# Designing a minibinder against a dCTP deaminase

The surface covered by the binder is a patch of strands bordered by loops, with hydrophobic side chains set among charged ones. It belongs to the dUMP-forming dCTP deaminase of Alkalispirochaeta.

Target sequence: MILSGREIKSHLGERIVIDPFSDSQLNPNSYNLKLHNMLRVYRNRTLDMRVENFSDEVSIPPEGLLLEPQKLYLGRTVEFTATDGFVPMLEGRSSVGRLGLFIHVTAGFGDVGFRGFWTLEMFCVQPIRIYAGVEICQIFYHTLEGAYEPYQSGKYQNNQGIQHSLLYRDFQGS

Starting minibinder, 82 residues: GFSAEFYKDTLLRYLNRSDAYDPSRVESFLRFMARKASGSPEARRAFAQALREVLDEADPDERAEARSVIEEVLRELLRRLR

All structures and mutation effects described here are computed rather than measured.

At the start, binder helix 1 lies across target F80, A82 and R115, the following loop reaches target R76, F117 and Q160, and helix 2 covers target L12, G13 and V17. Each candidate is made from, and compared with, the best design so far, called the reference. Mutated positions always belong to the binder.

## Helices 1 and 2 around target D19

Consider R to M at position 25, which is predicted to worsen binding greatly. In the reference, this helix 2 arginine rests against target P20. Methionine is also long but uncharged, and the candidate has no reliable placement on the target, so its contacts are unknown.

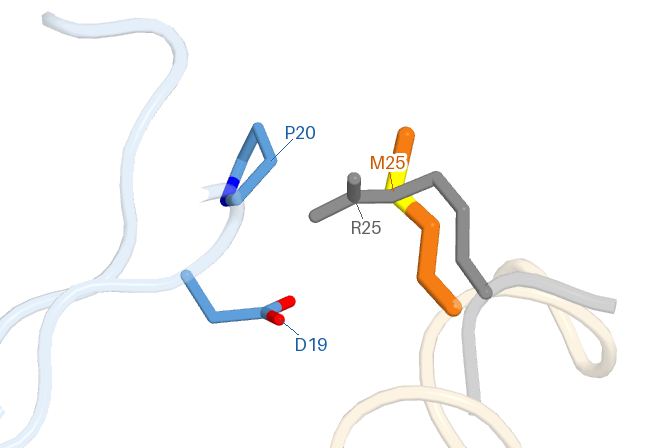
R to M at position 25, overlaid on the reference pose near target D19 and P20, with the old side chain gray, the new one orange and target residues blue. Throughout, dashed lines are the polar contacts of just the one model drawn; the description keeps to bonds found in a majority of the models.

The next candidate carries Y to K at position 14 and D to T at position 19, and its computed binding is far weaker than the reference's. Binder Y14, in helix 1, ordinarily lies against target F80 and hydrogen-bonds to target D19, while the binder's own D19 forms a salt bridge with target R76. No dependable pose emerges, and either loss could be responsible.

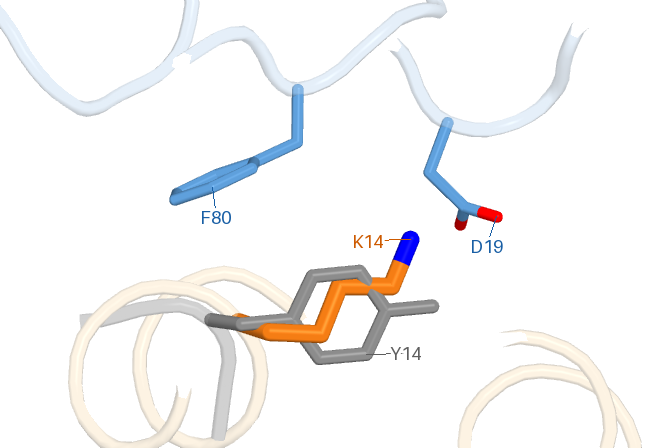
Y to K at position 14, overlaid on the reference pose beside target D19 and F80.

In the prediction, Y to R at position 14 appears to compromise binding severely. Arginine could in principle pair with target D19, yet the binder finds no clear pose. This suggests that a positive charge cannot replace the ring against target F80.

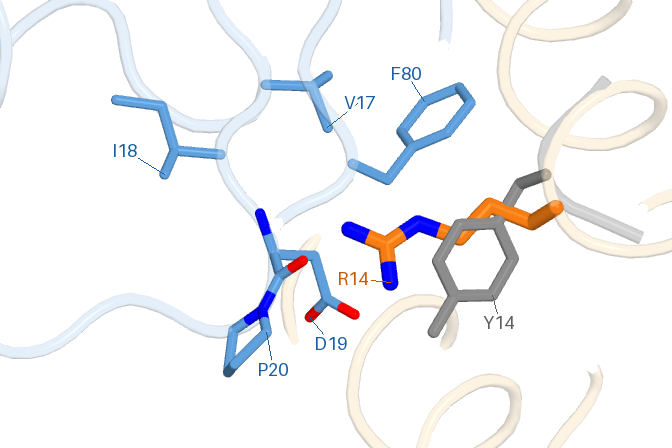
Y to R at position 14, overlaid on the reference pose near target V17, D19 and F80.

Introducing R to F at position 25 and F to W at position 32 is expected to lower binding sharply. The original helix 2 residues meet target P20 and L12, respectively. The bulky new rings may fit poorly, but their placement is uncertain and their effects cannot be separated.

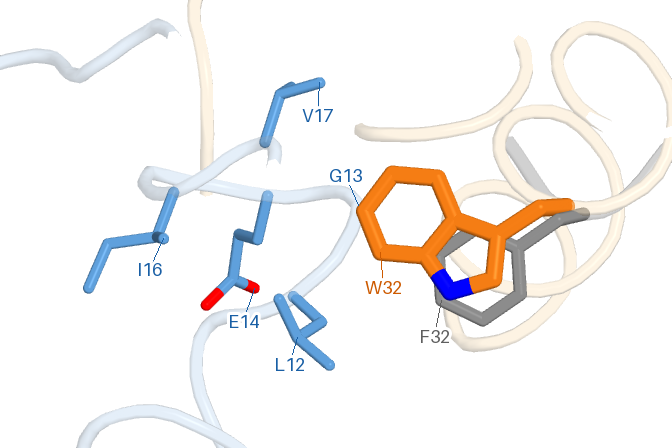
F to W at position 32, overlaid on the reference pose near target L12, G13 and V17.

## Along helix 1

With G to H at position 1, F to Y at position 6, T to V at position 10 and N to Q at position 16, the modelled hold on the target is about unchanged. Binder H1 grazes target D84, where glycine grazed target R15. Binder Y6 gains a hydrogen bond to the backbone of target E14 but leaves target A82, and binder V10 only brushes target F80 and A82, where threonine sat closely. Position 16 keeps its backbone bond to target Q160, and binder R17 gains a salt bridge with target D19. Gains and losses may cancel, and none of these mutations is kept.

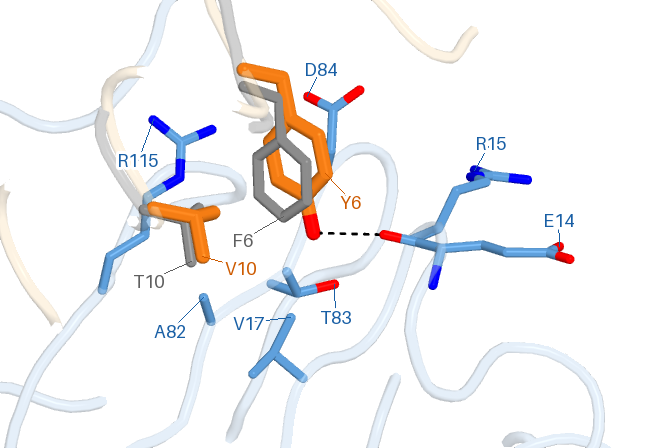
F to Y at position 6 and T to V at position 10, with target E14, V17, A82 and R115.

N to A at position 16 leaves predicted binding essentially unchanged. The backbone hydrogen bond to target Q160 disappears and alanine makes no lasting contact, so that bond seems dispensable. The starting design remains the reference.

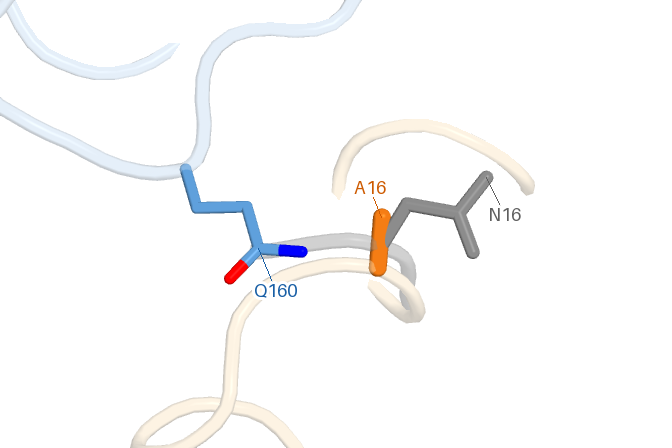
N to A at position 16, with target Q160.

Consider Y to F at position 14, N to W at position 16, D to N at position 19 and R to F at position 25, which together greatly worsen computed binding. They remove the hydroxyl that bonds to target D19 and the charge that pairs with target R76, and put rings at positions that met target Q160 and P20. Without a trustworthy pose, the cause stays open.

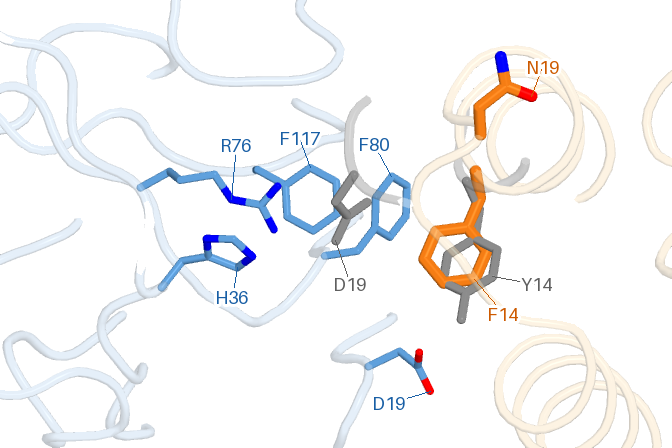
Y to F at position 14 and D to N at position 19, overlaid on the reference pose near target D19, R76 and F80.

For G to H at position 1 with Y to M at position 14, predicted binding is far weaker than the reference's. The pose is uncertain. Binder G1 hardly meets the target, and histidine there belonged to a neutral candidate, so losing tyrosine from target D19 and F80 is the likelier cause.

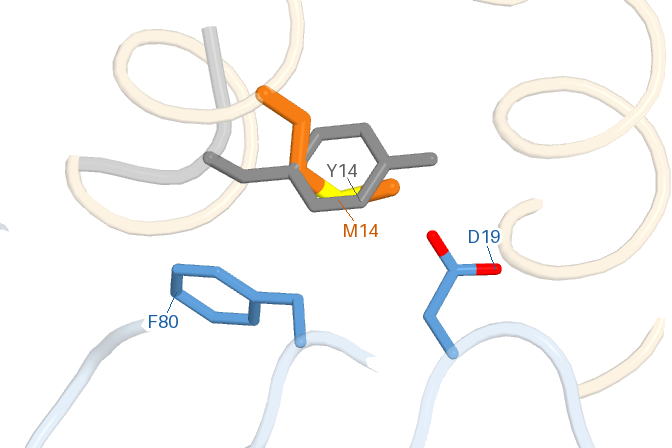
Y to M at position 14, with target D19 and F80.

## The connecting loop and the interface edges

N to S at position 16, R to S at position 17, S to E at position 18 and R to L at position 44 appear to compromise modelled binding. In the reference, binder N16 and S18 engage target Q160, with the serine also bonding to the backbone of target G161. Binder R17 leans on target F117, and binder R44 has no regular partner. Glutamate may suit the small serine's site poorly, but no reliable pose supports that inference.

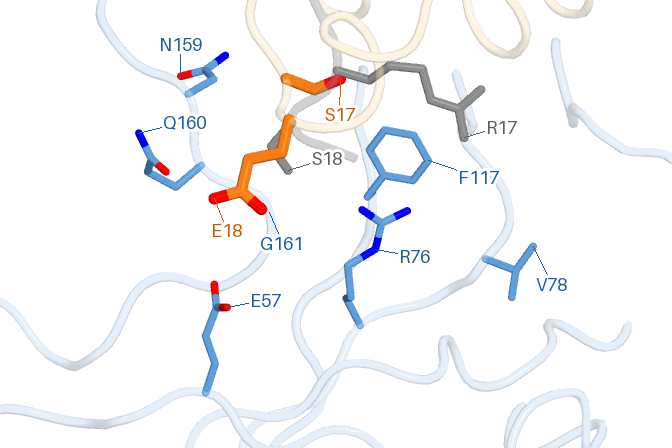
S to E at position 18 and R to S at position 17, with target R76, F117, Q160 and G161.

Introducing R to L at position 25 is predicted to lower binding greatly. Like methionine, leucine leaves the binder without a settled pose. Arginine's charge or polarity may matter, although its contact with target P20 does not explain so large an effect.

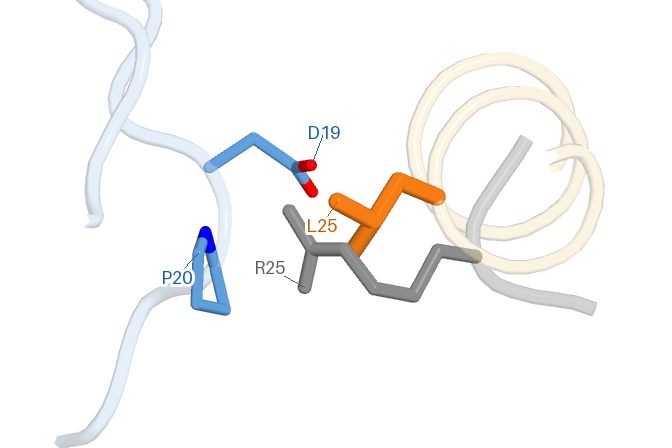
R to L at position 25, overlaid on the reference pose near target D19 and P20.

With F to Y at position 2 and D to G at position 9, the computed hold loosens. Binder F2 originally touches target E14, and binder D9 forms a salt bridge with target R115. Glycine cannot make that bridge and tends to destabilize helices, which is a plausible explanation, though the new contacts are unresolved.

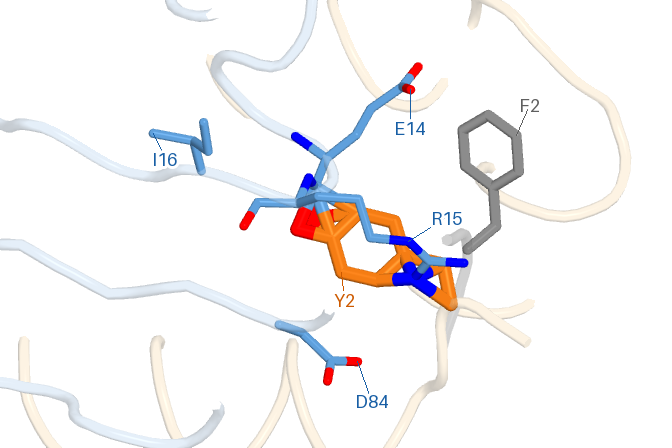
F to Y at position 2, with target E14, R15 and D84.

## The face around target F80

R to A at position 13 strengthens predicted binding. This helix 1 arginine lay against target F80 and R115 and hydrogen-bonded to target Y151. Alanine gives up the bond, keeps the packing and also meets target N158, while binder F6 loses touch with target R115. Removing a positive charge beside target R115 may relieve repulsion. This candidate becomes the reference.

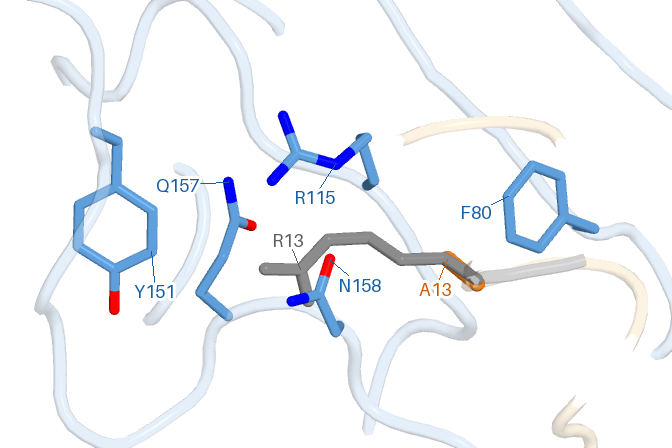
R to A at position 13, with target F80, R115, Y151 and N158.

Consider E to R at position 5 and T to V at position 10, which are expected to worsen binding greatly. Position 5 loses a glancing contact with target Q152, position 10 keeps target F80 but loses target A82, and binder A13 parts from target N158. These modest changes do not readily explain the size of the drop.

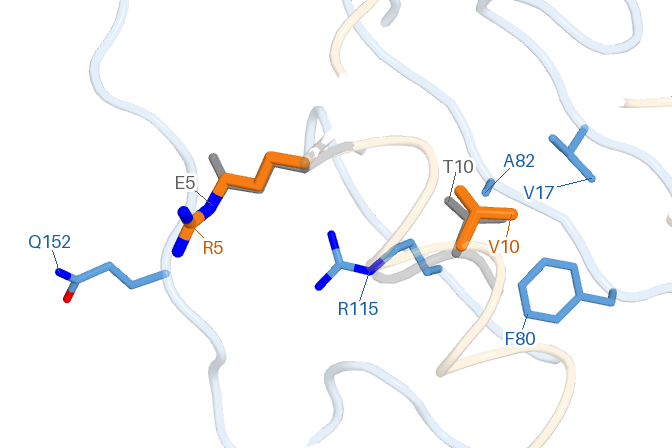
T to V at position 10 and E to R at position 5, with target F80, A82, R115 and Q152.

Next come T to V at position 10, R to S at position 17, S to P at position 18 and A to L at position 43, and modelled binding is stronger than the reference's. Binder V10 again keeps target F80. Binder S17 stays on target F117 without placing a like charge near target R76. Binder P18 trades hydrogen bonds to target Q160 for packing against target Q160 and G161, and binder L43 brings helix 3 onto target E14.

The pose shifts as well: binder F6 reaches target V17 and R115, binder D19 meets target F117, binder A13 leaves target N158, and binder Y14 lets go of target D19. Reduced repulsion and new packing may both help, but no single mutation can be credited. All four are carried forward.

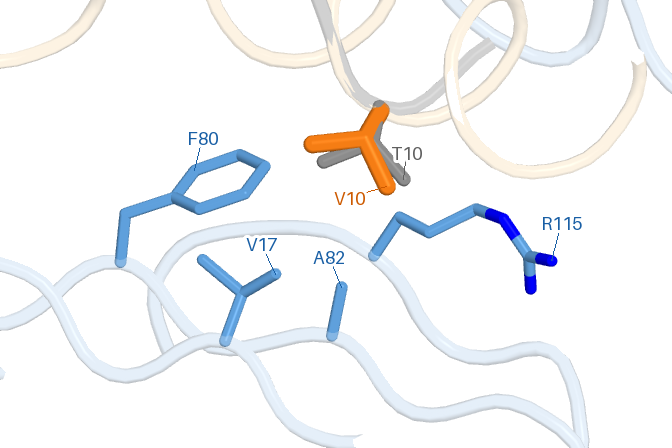
T to V at position 10, with target V17, F80, A82 and R115.

## The flanks near target G13 and R76

In the prediction, F to N at position 2 and F to N at position 32 appear to boost binding. Position 2 releases target E14 and R15. Binder F32 only skims the target in this reference, whereas asparagine hydrogen-bonds to target D19, and binder Y7 settles against target G13. A new polar partner for target D19 may explain the gain, though neither mutation is tested alone. Both enter the reference.

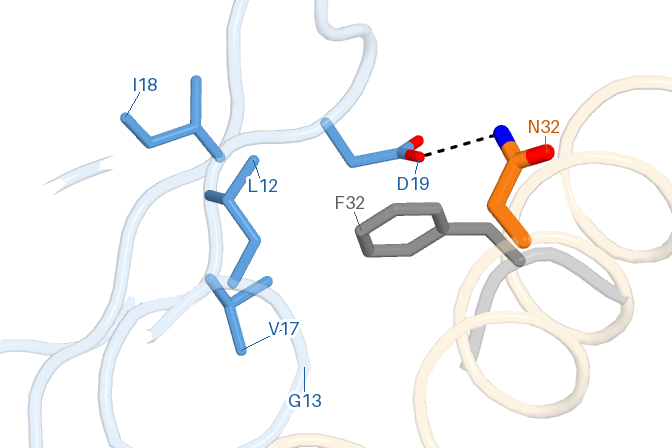
F to N at position 32, with target L12, G13, V17 and D19.

Introducing F to W at position 6, Y to F at position 7, N to G at position 16 and D to G at position 19 sharply lowers computed binding. Binder W6 exchanges target R115 for target E14, and binder V10 loses the contact with target V17 that it has in this reference. Binder F7 cannot hydrogen-bond to the backbone of target G13, nor can binder G19 pair with target R76. These losses may outweigh the backbone bond that binder G16 makes to target Q160.

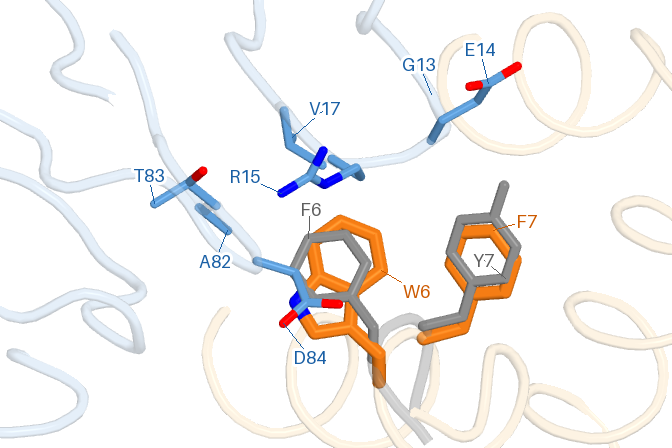
F to W at position 6 and Y to F at position 7, with target G13, E14, V17 and A82.

With D to S at position 9, S to R at position 17, N to Q at position 32 and L to K at position 43, the predicted hold loosens greatly. The mutations remove the charge paired with target R115, restore an arginine that sat near target R76, lengthen the partner of target D19 and replace the leucine on target E14. Any could contribute, and no reliable pose distinguishes them. The reference stands.

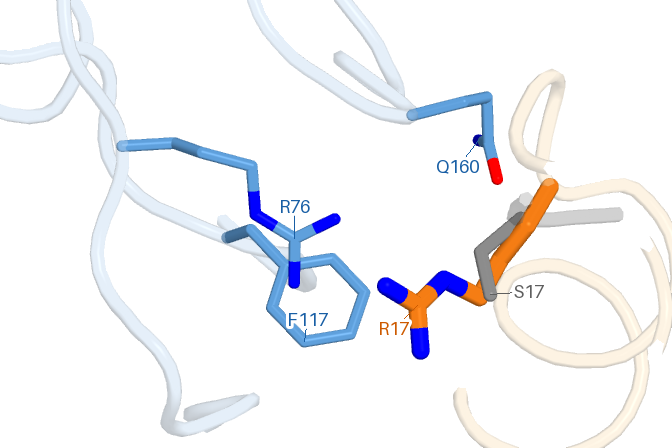
S to R at position 17, overlaid on the reference pose near target R76, F117 and Q160.

## The whole interface

The best design carries N2, V10, A13, S17, P18, N32 and L43. It is predicted to bind far better than the start, through a confidently modelled interface.

Its sequence: GNSAEFYKDVLLAYLNSPDAYDPSRVESFLRNMARKASGSPELRRAFAQALREVLDEADPDERAEARSVIEEVLRELLRRLR

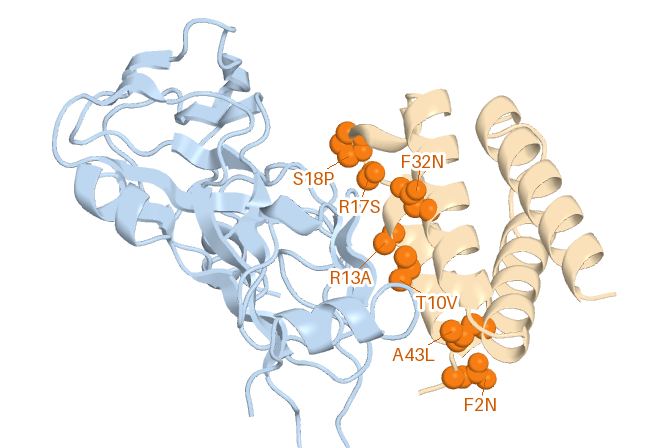
The whole final complex, with the target pale blue, the binder pale orange and side chains that differ from the start as orange spheres.

The predictions favor hydrophobic cover for target V17, F80 and A82, supplied by binder F6, V10, A13, Y14, F29 and M33. The clearest single lesson is a small, uncharged residue at position 13. Valine at position 10 is less certain, since it appears in better, neutral and worse candidates.

Around this core, the favored design matches polar groups: acids at binder positions 9 and 19 for target R115 and R76, tyrosine at position 7 for the backbone of target G13, and asparagine at position 32 for target D19. Compact, neutral residues at binder positions 17 and 18 meet target F117 and Q160, and leucine at position 43 adds packing.

The predictions argue against positive charges beside target R115 or R76, and against combinations that remove binder Y14 or either salt bridge. Hydrophobic replacements for binder R25 also fare badly in the starting design, even though that residue is not among the best design's contacts.